Biochemist: The target is colicin type 7 (Cja): MATVQAWAPPLFWGPWVDLMGHTGSSNVYTVSFETESETPSSFDVEIEFATETHTQNIYTQGPGNYQIMGSGAGTDRIRFKSHSIGQVIKVEF

The starting antibody Fv is: VH: QVQLVESGGGVVRPGRSLRLSCAASGFTIIDYIMNWVRQAPGKGLEWVAYITDRSGYTYYRDSVKGRFTISRDDSKNTLYLQMNSLRTEDTAVYYCARHEVYDEGEDLDDVDGDVWGLGTTVTVSS VL: DIVMTQSPLSLSVTPGEPASISCRSSQSLSDPAGYNFLDWYLQKPGHSPQLLIYLGSYRASGVPDRFSGSGSGTEYTLKISRVEAEDVGVYYCMQVVQPPWTFGQGTKLEIK

Here is the predicted structure of the unmutated complex.
């Protein structure tokens, strides 16, 4: 289990953050999102897979657990965009 | 060419409903934050609502919350504003507007900027 | 709600002379990365608004380089280095850091 923090800005796709320590071509894994602010705390998520050119989008209503269908060896990366005010997202994977 | 064209304005009595449409061409509305902004006669600009890119989360100014609904039809590339329980203070020109979504690290000097329609007039009077 | 206050509310300028419009917000429009979530618009008589400046200081495509934006935090300025006849209209600042998005009252610019 690993944890990183990411910034979810308003109006911007924020910077990519590596999901370090996740590898493998058959990976199904869970990411957990928590926020410091209780409300409003919804945001968009993009996950870029290390071995492919597609992304997985996650529509969020806020913190929660989400299943990711990884596609290959390497480090996937994740980024966020807030629907309203900027916020820090704590990611556990 | 990038364009927004509003329609659906008119003259109605208080308590009635109108549905505004905004047809977009030259770009895909799901990639942007789409807005309704209004301007009462002789007054300044007032933001009404937006719908976020992709996921389509909606936000409203307090004075219209519960009465107005912003929505979009991705297959028609069209933004809507359903206005219920109209009041005389809702009288305005209503503009549809596209707002850019930025990407950290991309060249911010090469953004085409926001796009606005010509507006459609809503008059609420008895 | 973030209150946006413009000054002056009206401006009369001789062609070729500079103009300056300020915009003050009731709370910071800056994020930790230093971006400023403030746009400037011009509404020419009889027209819809057009974007001039975004993110406080970036000039929108097609906007002449005589327009510049500056500022951070709660204080922002739009400058026109040499006013021309086509610059007449009402200038608005708008914060986009959080909903509800809010405009300043507008500054009417006229030619003397």
């Amino acid at each position: 289990m690993a944890t990183v923090q990411a910034w979810a800005p308003p109006l911007f796709w924020g910077p990519w953050v590596d999901l370090m320590g996740h590898t493998g071509s058959s990976n199904v894994y869970t990411v957990s999102f928590e926020t410091e602010s209780e409300t409003p705390s919804s945001f968009d998520v993009e996950i870029e897979f290390a071995t492919e050119t597609h992304t997985q989008n996650i529509y969020t209503q806020g913190p929660g657990n989400y299943q990711i269908m990884g596609s290959g060896a390497g480090t996937d990366r994740i980024r966020f965009k807030s629907h309203s005010i900027g916020q820090v997202i704590k990611v556990e994977f | 060419q990038v364009q927004l064209v509003e329609s659906g304005g008119g003259v109605v009595r208080p308590g009635r409903s109108l549905r505004l449409s905004c047809a977009a061409s030259g770009f895909t509305i799901i990639d942007y934050i789409m807005n309704w902004v209004r301007q009462a006669p002789g007054k300044g600009l007032e933001w009404v609502a937006y719908i976020t890119d992709r996921s389509g989360y909606t936000y409203y100014r307090d004075s219209v919350k519960g009465r107005f609904t912003i929505s979009r039809d991705d297959s028609k590339n069209t933004l809507y504003l359903q206005m219920n329980s109209l009041r005389t203070e809702d009288t305005a020109v209503y503009y549809c507007a596209r707002h850019e979504v930025y990407d950290e690290g991309e060249d911010l000097d090469d953004v085409d900027g926001d796009v606005w329609g010509l507006g459609t007039t809503v008059t609420v009077s008895s | 709600d973030i209150v946006m206050t413009q000054s002056p509310l009206s401006l009369s300028v001789t062609p070729g002379e500079p103009a300056s419009i300020s915009c003050r917000s009731s709370q910071s429009l800056s994020d930790p990365a230093g971006y400023n979530f403030l746009d400037w618009y011009l509404q020419k008589p009889g027209h819809s608004p057009q974007l001039l400046i975004y993110l406080g200081s970036y000039r929108a495509s097609g906007v002449p380089d005589r327009f510049s934006g500056s500022g951070s935090g709660t204080e922002y300025t739009l400058k026109i280095s040499r006013v021309e006849a086509e610059d007449v209209g009402v200038y608005y600042c708008m914060q986009v850091v959080q909903p509800p998005w809010t405009f300043g009252q507008g500054t009417k610019l006229e030619i003397k």

How does it sit?

Structural biologist: Heavy CDR-H2 lies against target Y59 and H83, while CDR-H3 and the light chain surround the target loop carrying L11, F12 and W13. All structures and effects here are computed, not measured. Numbering runs sequentially along each chain; antibody residues are marked heavy or light, and the rest are the target's.

Biochemist: What does heavy Y102N do?

Structural biologist: It is predicted to be neutral, so the start remains the working design. This CDR-H3 tyrosine packs against L11 and F12 and forms backbone hydrogen bonds with L11 and W13. Asparagine holds F12 and W13 but releases L11, where heavy I33 and heavy Y50 make new contacts that may compensate.

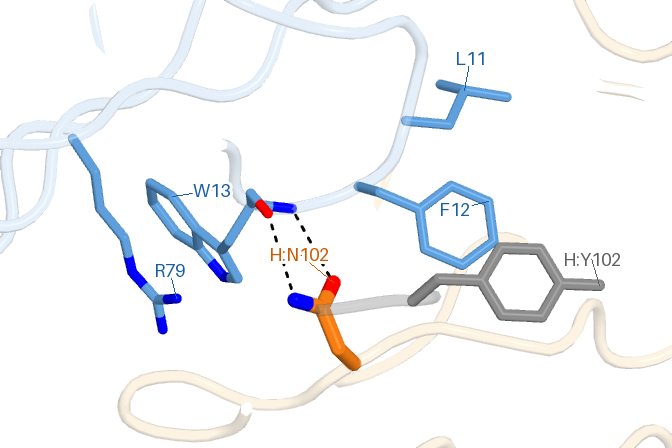
Heavy Y102N near L11, F12, W13 and R79, with the old side chain gray, the new orange and the target blue. Only one of the repeated predictions is pictured each time, with dashes for its possible hydrogen bonds; the text follows the consensus of the predictions, so the two can differ.

Biochemist: And light P99T, in CDR-L3?

Structural biologist: Predicted binding is about the same, and proline stays. Threonine trades packing against S84 for hydrogen bonds to it, one between backbones, apparently an even exchange.

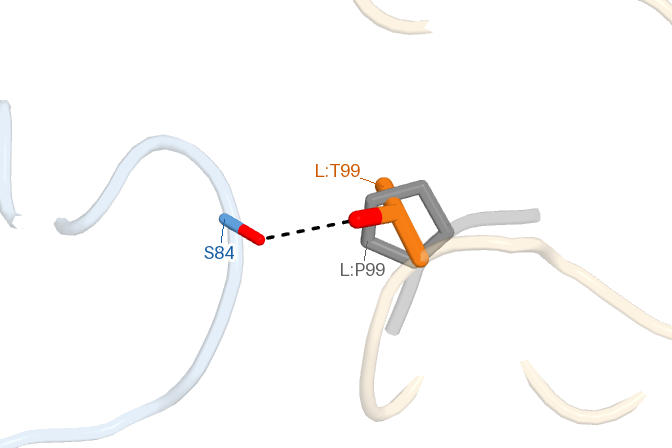
Light P99T beside target S84.

Biochemist: What about heavy H99V + light V97A?

Structural biologist: The pair is predicted to weaken binding and is dropped. Heavy H99 rests against L11, whereas valine finds no lasting contact. Light position 97 only grazes the target either way. Heavy Y102 also loses its backbone bond to L11, but neither mutation can be blamed alone.

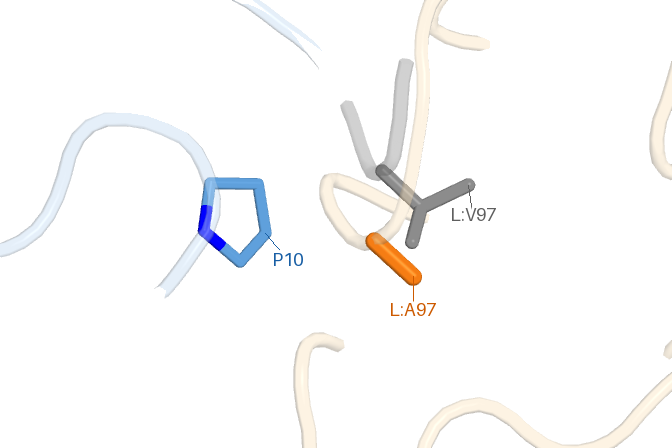
Light V97A beside target P10.

Biochemist: How does heavy Y57S + light Q98M fare?

Structural biologist: It is predicted to bind more tightly and becomes the working design. Serine gives up tyrosine's contacts with S42, T60 and Q61, but stays against H83 and adds a hydrogen bond to it. Methionine, like glutamine, touches I85 and may suit that hydrophobic side chain better. Either could be responsible.

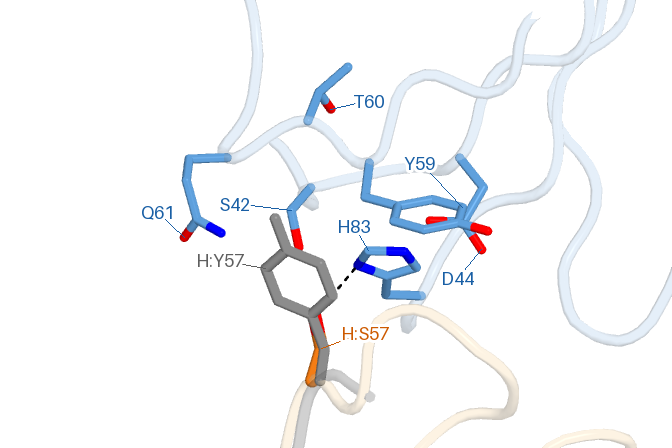
Heavy Y57S with target S42, T60, Q61 and H83.

Biochemist: And heavy Y102F + D103E?

Structural biologist: Together they are predicted to destabilize the complex greatly, so neither stays. Phenylalanine preserves the contacts with L11, F12 and W13, and glutamate the salt bridge to R79. Some CDR-H2 contacts around H83 and S84 shift, but that hardly explains so large a loss.

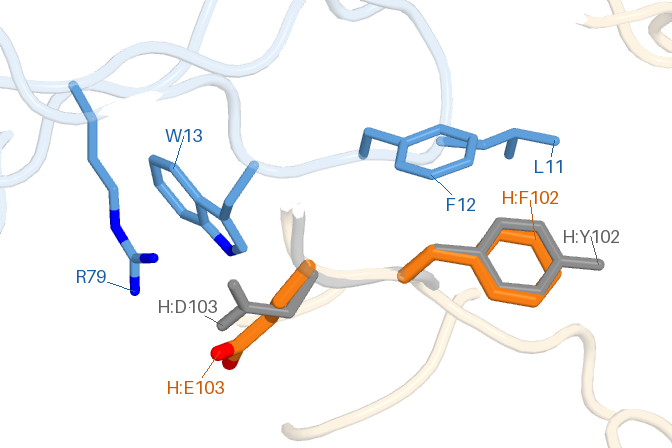
Heavy Y102F + D103E with target L11, F12, W13 and R79.

Biochemist: What happens with heavy S55Q?

Structural biologist: This variant is predicted to bind more weakly and is set aside. Serine hydrogen-bonds to D44 and H83; glutamine retains only the packing against target Y59. It is probably too long to place its polar end between those partners.

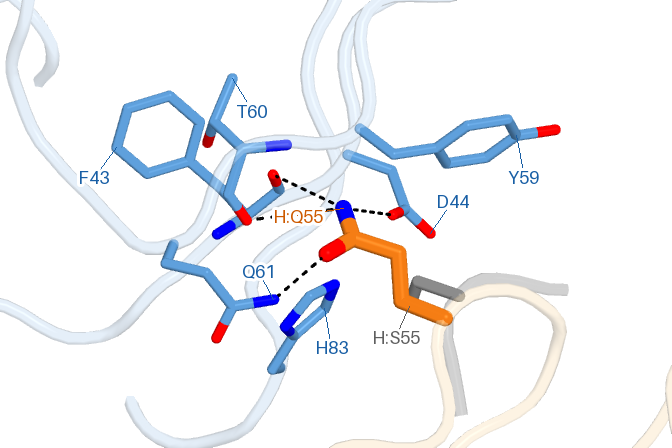
Heavy S55Q with target D44, Y59 and H83.

Biochemist: What about light A33M, in CDR-L1?

Structural biologist: It is predicted to strengthen binding and joins the working design. Alanine makes no consistent contact, while methionine reaches W7, P9 and F12. A long, flexible, nonpolar side chain plausibly covers hydrophobic surface that a methyl group cannot.

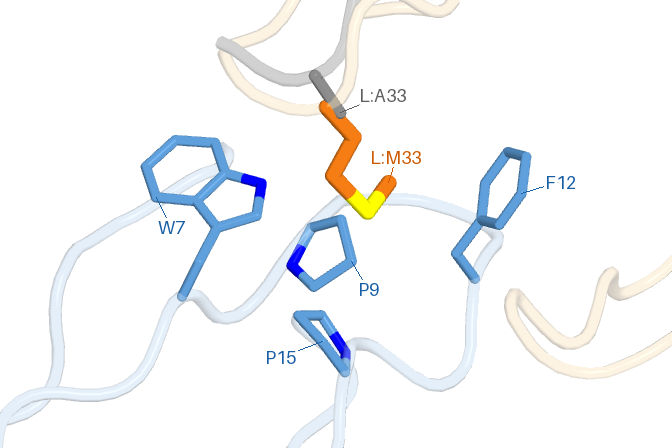
Light A33M with target W7, P9, F12 and P15.

Biochemist: And heavy E104F?

Structural biologist: The predicted effect is neutral, so glutamate stays. Both residues touch G14 and form a backbone bond with W13, which needs no particular side chain. The ring adds contact with P15, without evident benefit.

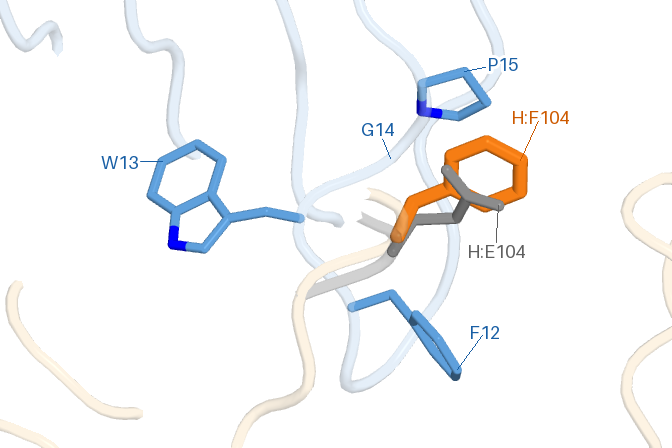
Heavy E104F with target W13, G14 and P15.

Biochemist: What does light P99T do in the current working design?

Structural biologist: Here it is predicted to be deleterious and is left out. Threonine again replaces packing with a hydrogen bond to S84, but lacks the bond between backbones seen in the earlier trial, which may account for the difference.

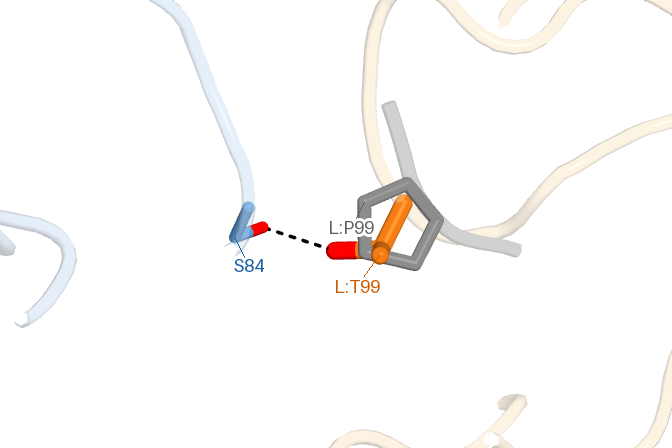
Light P99T next to target S84.

Biochemist: How about heavy V101W?

Structural biologist: Weaker binding is predicted, so valine remains. It sits against K81, whereas tryptophan merely brushes F12. Heavy Y102 also loses L11, and heavy S55 its bond to D44, suggesting that the bulky ring unsettles the fit.

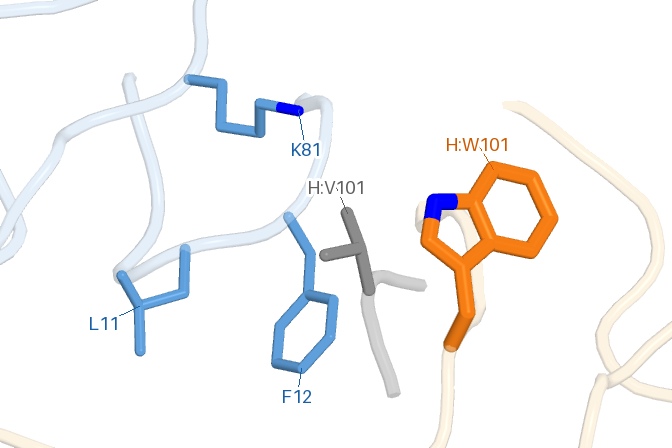
Heavy V101W with target L11, F12 and K81.

Biochemist: And heavy T52S, in CDR-H2?

Structural biologist: It is predicted to weaken binding sharply and is discarded. Threonine packs against H83, which serine scarcely reaches. Although heavy S57 gains a hydrogen bond to H83, the missing methyl group seems to matter more.

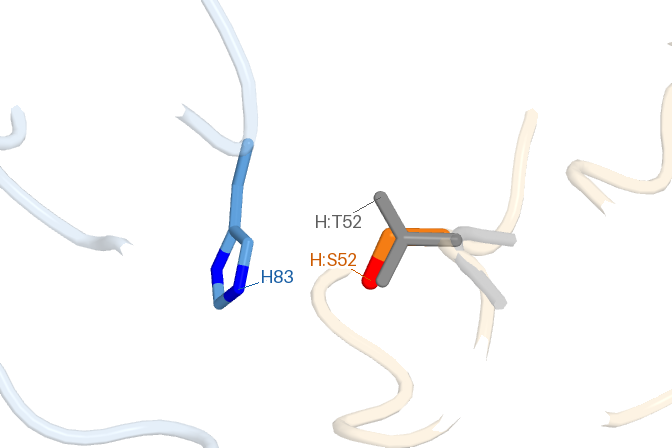
Heavy T52S beside target H83.

Biochemist: What does heavy R54W do?

Structural biologist: This mutation is predicted to stabilize the complex and is carried forward. Both side chains lie against target Y59, on a strand, and the broad indole may match that ring better. Elsewhere, heavy Y50 picks up L11 as heavy Y102 releases it, and heavy D103 gains W13, so the cause may not be purely local.

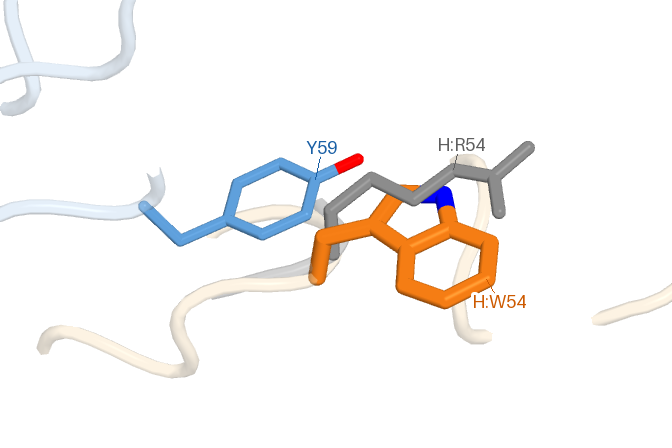
Heavy R54W beside target Y59.

Biochemist: And heavy T52L?

Structural biologist: It is predicted to be strongly deleterious, so threonine stays. Leucine still touches H83, but heavy S55 loses its bond to D44 and heavy Y50 its contact with L11. Taken with the serine trial, this suggests a site fitted to threonine's size and branching.

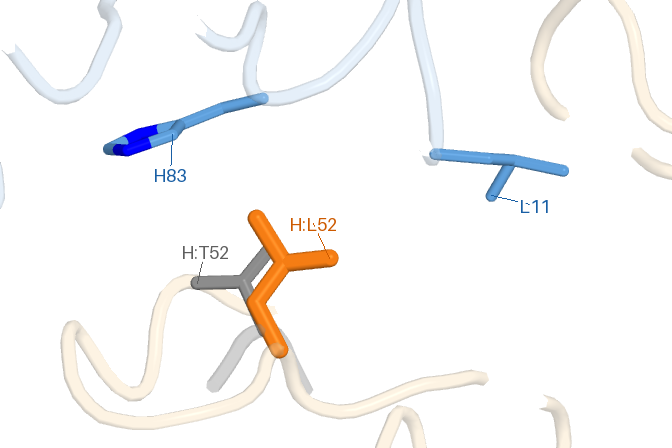
Heavy T52L with target L11 and H83.

Biochemist: What about heavy S57R + light Y35F?

Structural biologist: That variant is predicted to bind far more weakly and is not kept. Arginine stays against H83 without serine's hydrogen bond; phenylalanine keeps tyrosine's contact with F12. Packing around L11 also rearranges. The lost bond may contribute, but this trial cannot separate the mutations.

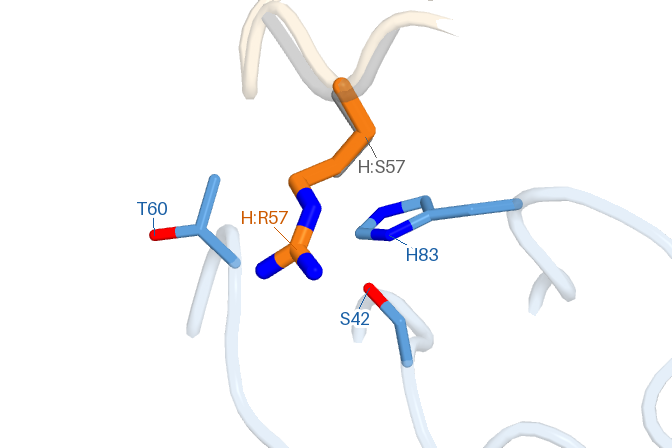
Heavy S57R with target S42, T60 and H83.

Biochemist: And light F37R + L55T?

Structural biologist: A large destabilization is predicted, leaving the working design unchanged. Light F37 covers P10 and F12; arginine retains F12 and hydrogen-bonds to the P10 backbone instead. Threonine loses leucine's contact with F12, and light Y35 lets go of it too. Together, these polar replacements probably break up a hydrophobic cradle.

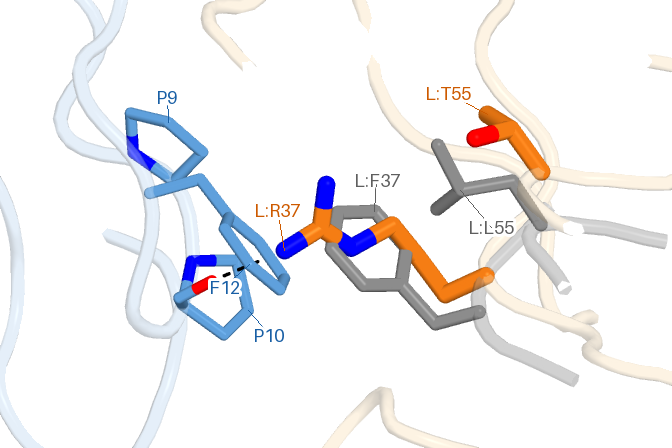
Light F37R + L55T with target P9, P10 and F12.

Biochemist: Which design comes out best?

Structural biologist: The one carrying heavy R54W + Y57S and light A33M + Q98M, predicted to bind much more tightly than the start, with a confidently modelled interface: VH: QVQLVESGGGVVRPGRSLRLSCAASGFTIIDYIMNWVRQAPGKGLEWVAYITDWSGSTYYRDSVKGRFTISRDDSKNTLYLQMNSLRTEDTAVYYCARHEVYDEGEDLDDVDGDVWGLGTTVTVSS VL: DIVMTQSPLSLSVTPGEPASISCRSSQSLSDPMGYNFLDWYLQKPGHSPQLLIYLGSYRASGVPDRFSGSGSGTEYTLKISRVEAEDVGVYYCMQVVMPPWTFGQGTKLEIK

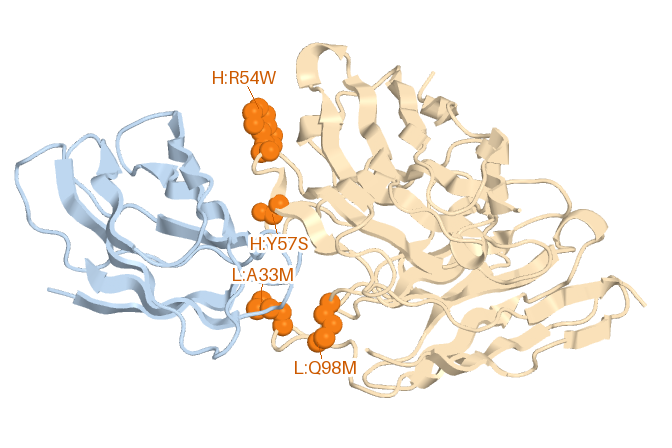
The final complex, with the target pale blue, the antibody pale orange and side chains differing from the start as orange spheres.

Biochemist: So what does this target want from a binder?

Structural biologist: The predictions favor hydrophobic cover for its L11–F12 loop. Light Y35, F37 and L55 enclose target F12, while heavy I33, heavy Y50 and light W101 meet L11. Methionine at light 33 helps nearby, though its partners vary and it ends up against P15. Light M98 has no clear final contact, so its contribution is uncertain.

In CDR-H3, the favored design has backbone bonds from heavy 102 and 104 to W13, aspartate at heavy 103 facing R79, and a compact valine at heavy 101 against K81. In CDR-H2, the predictions prefer threonine at heavy 52 against H83, tryptophan at heavy 54 against target Y59, and small hydrogen-bonding residues at heavy 55 and, less certainly, heavy 57.

They disfavor resizing heavy 52, adding bulk at heavy 55 or 101, and making the cradle around F12 polar. Even conservative mutations, such as heavy Y102F + D103E, can carry a large predicted cost.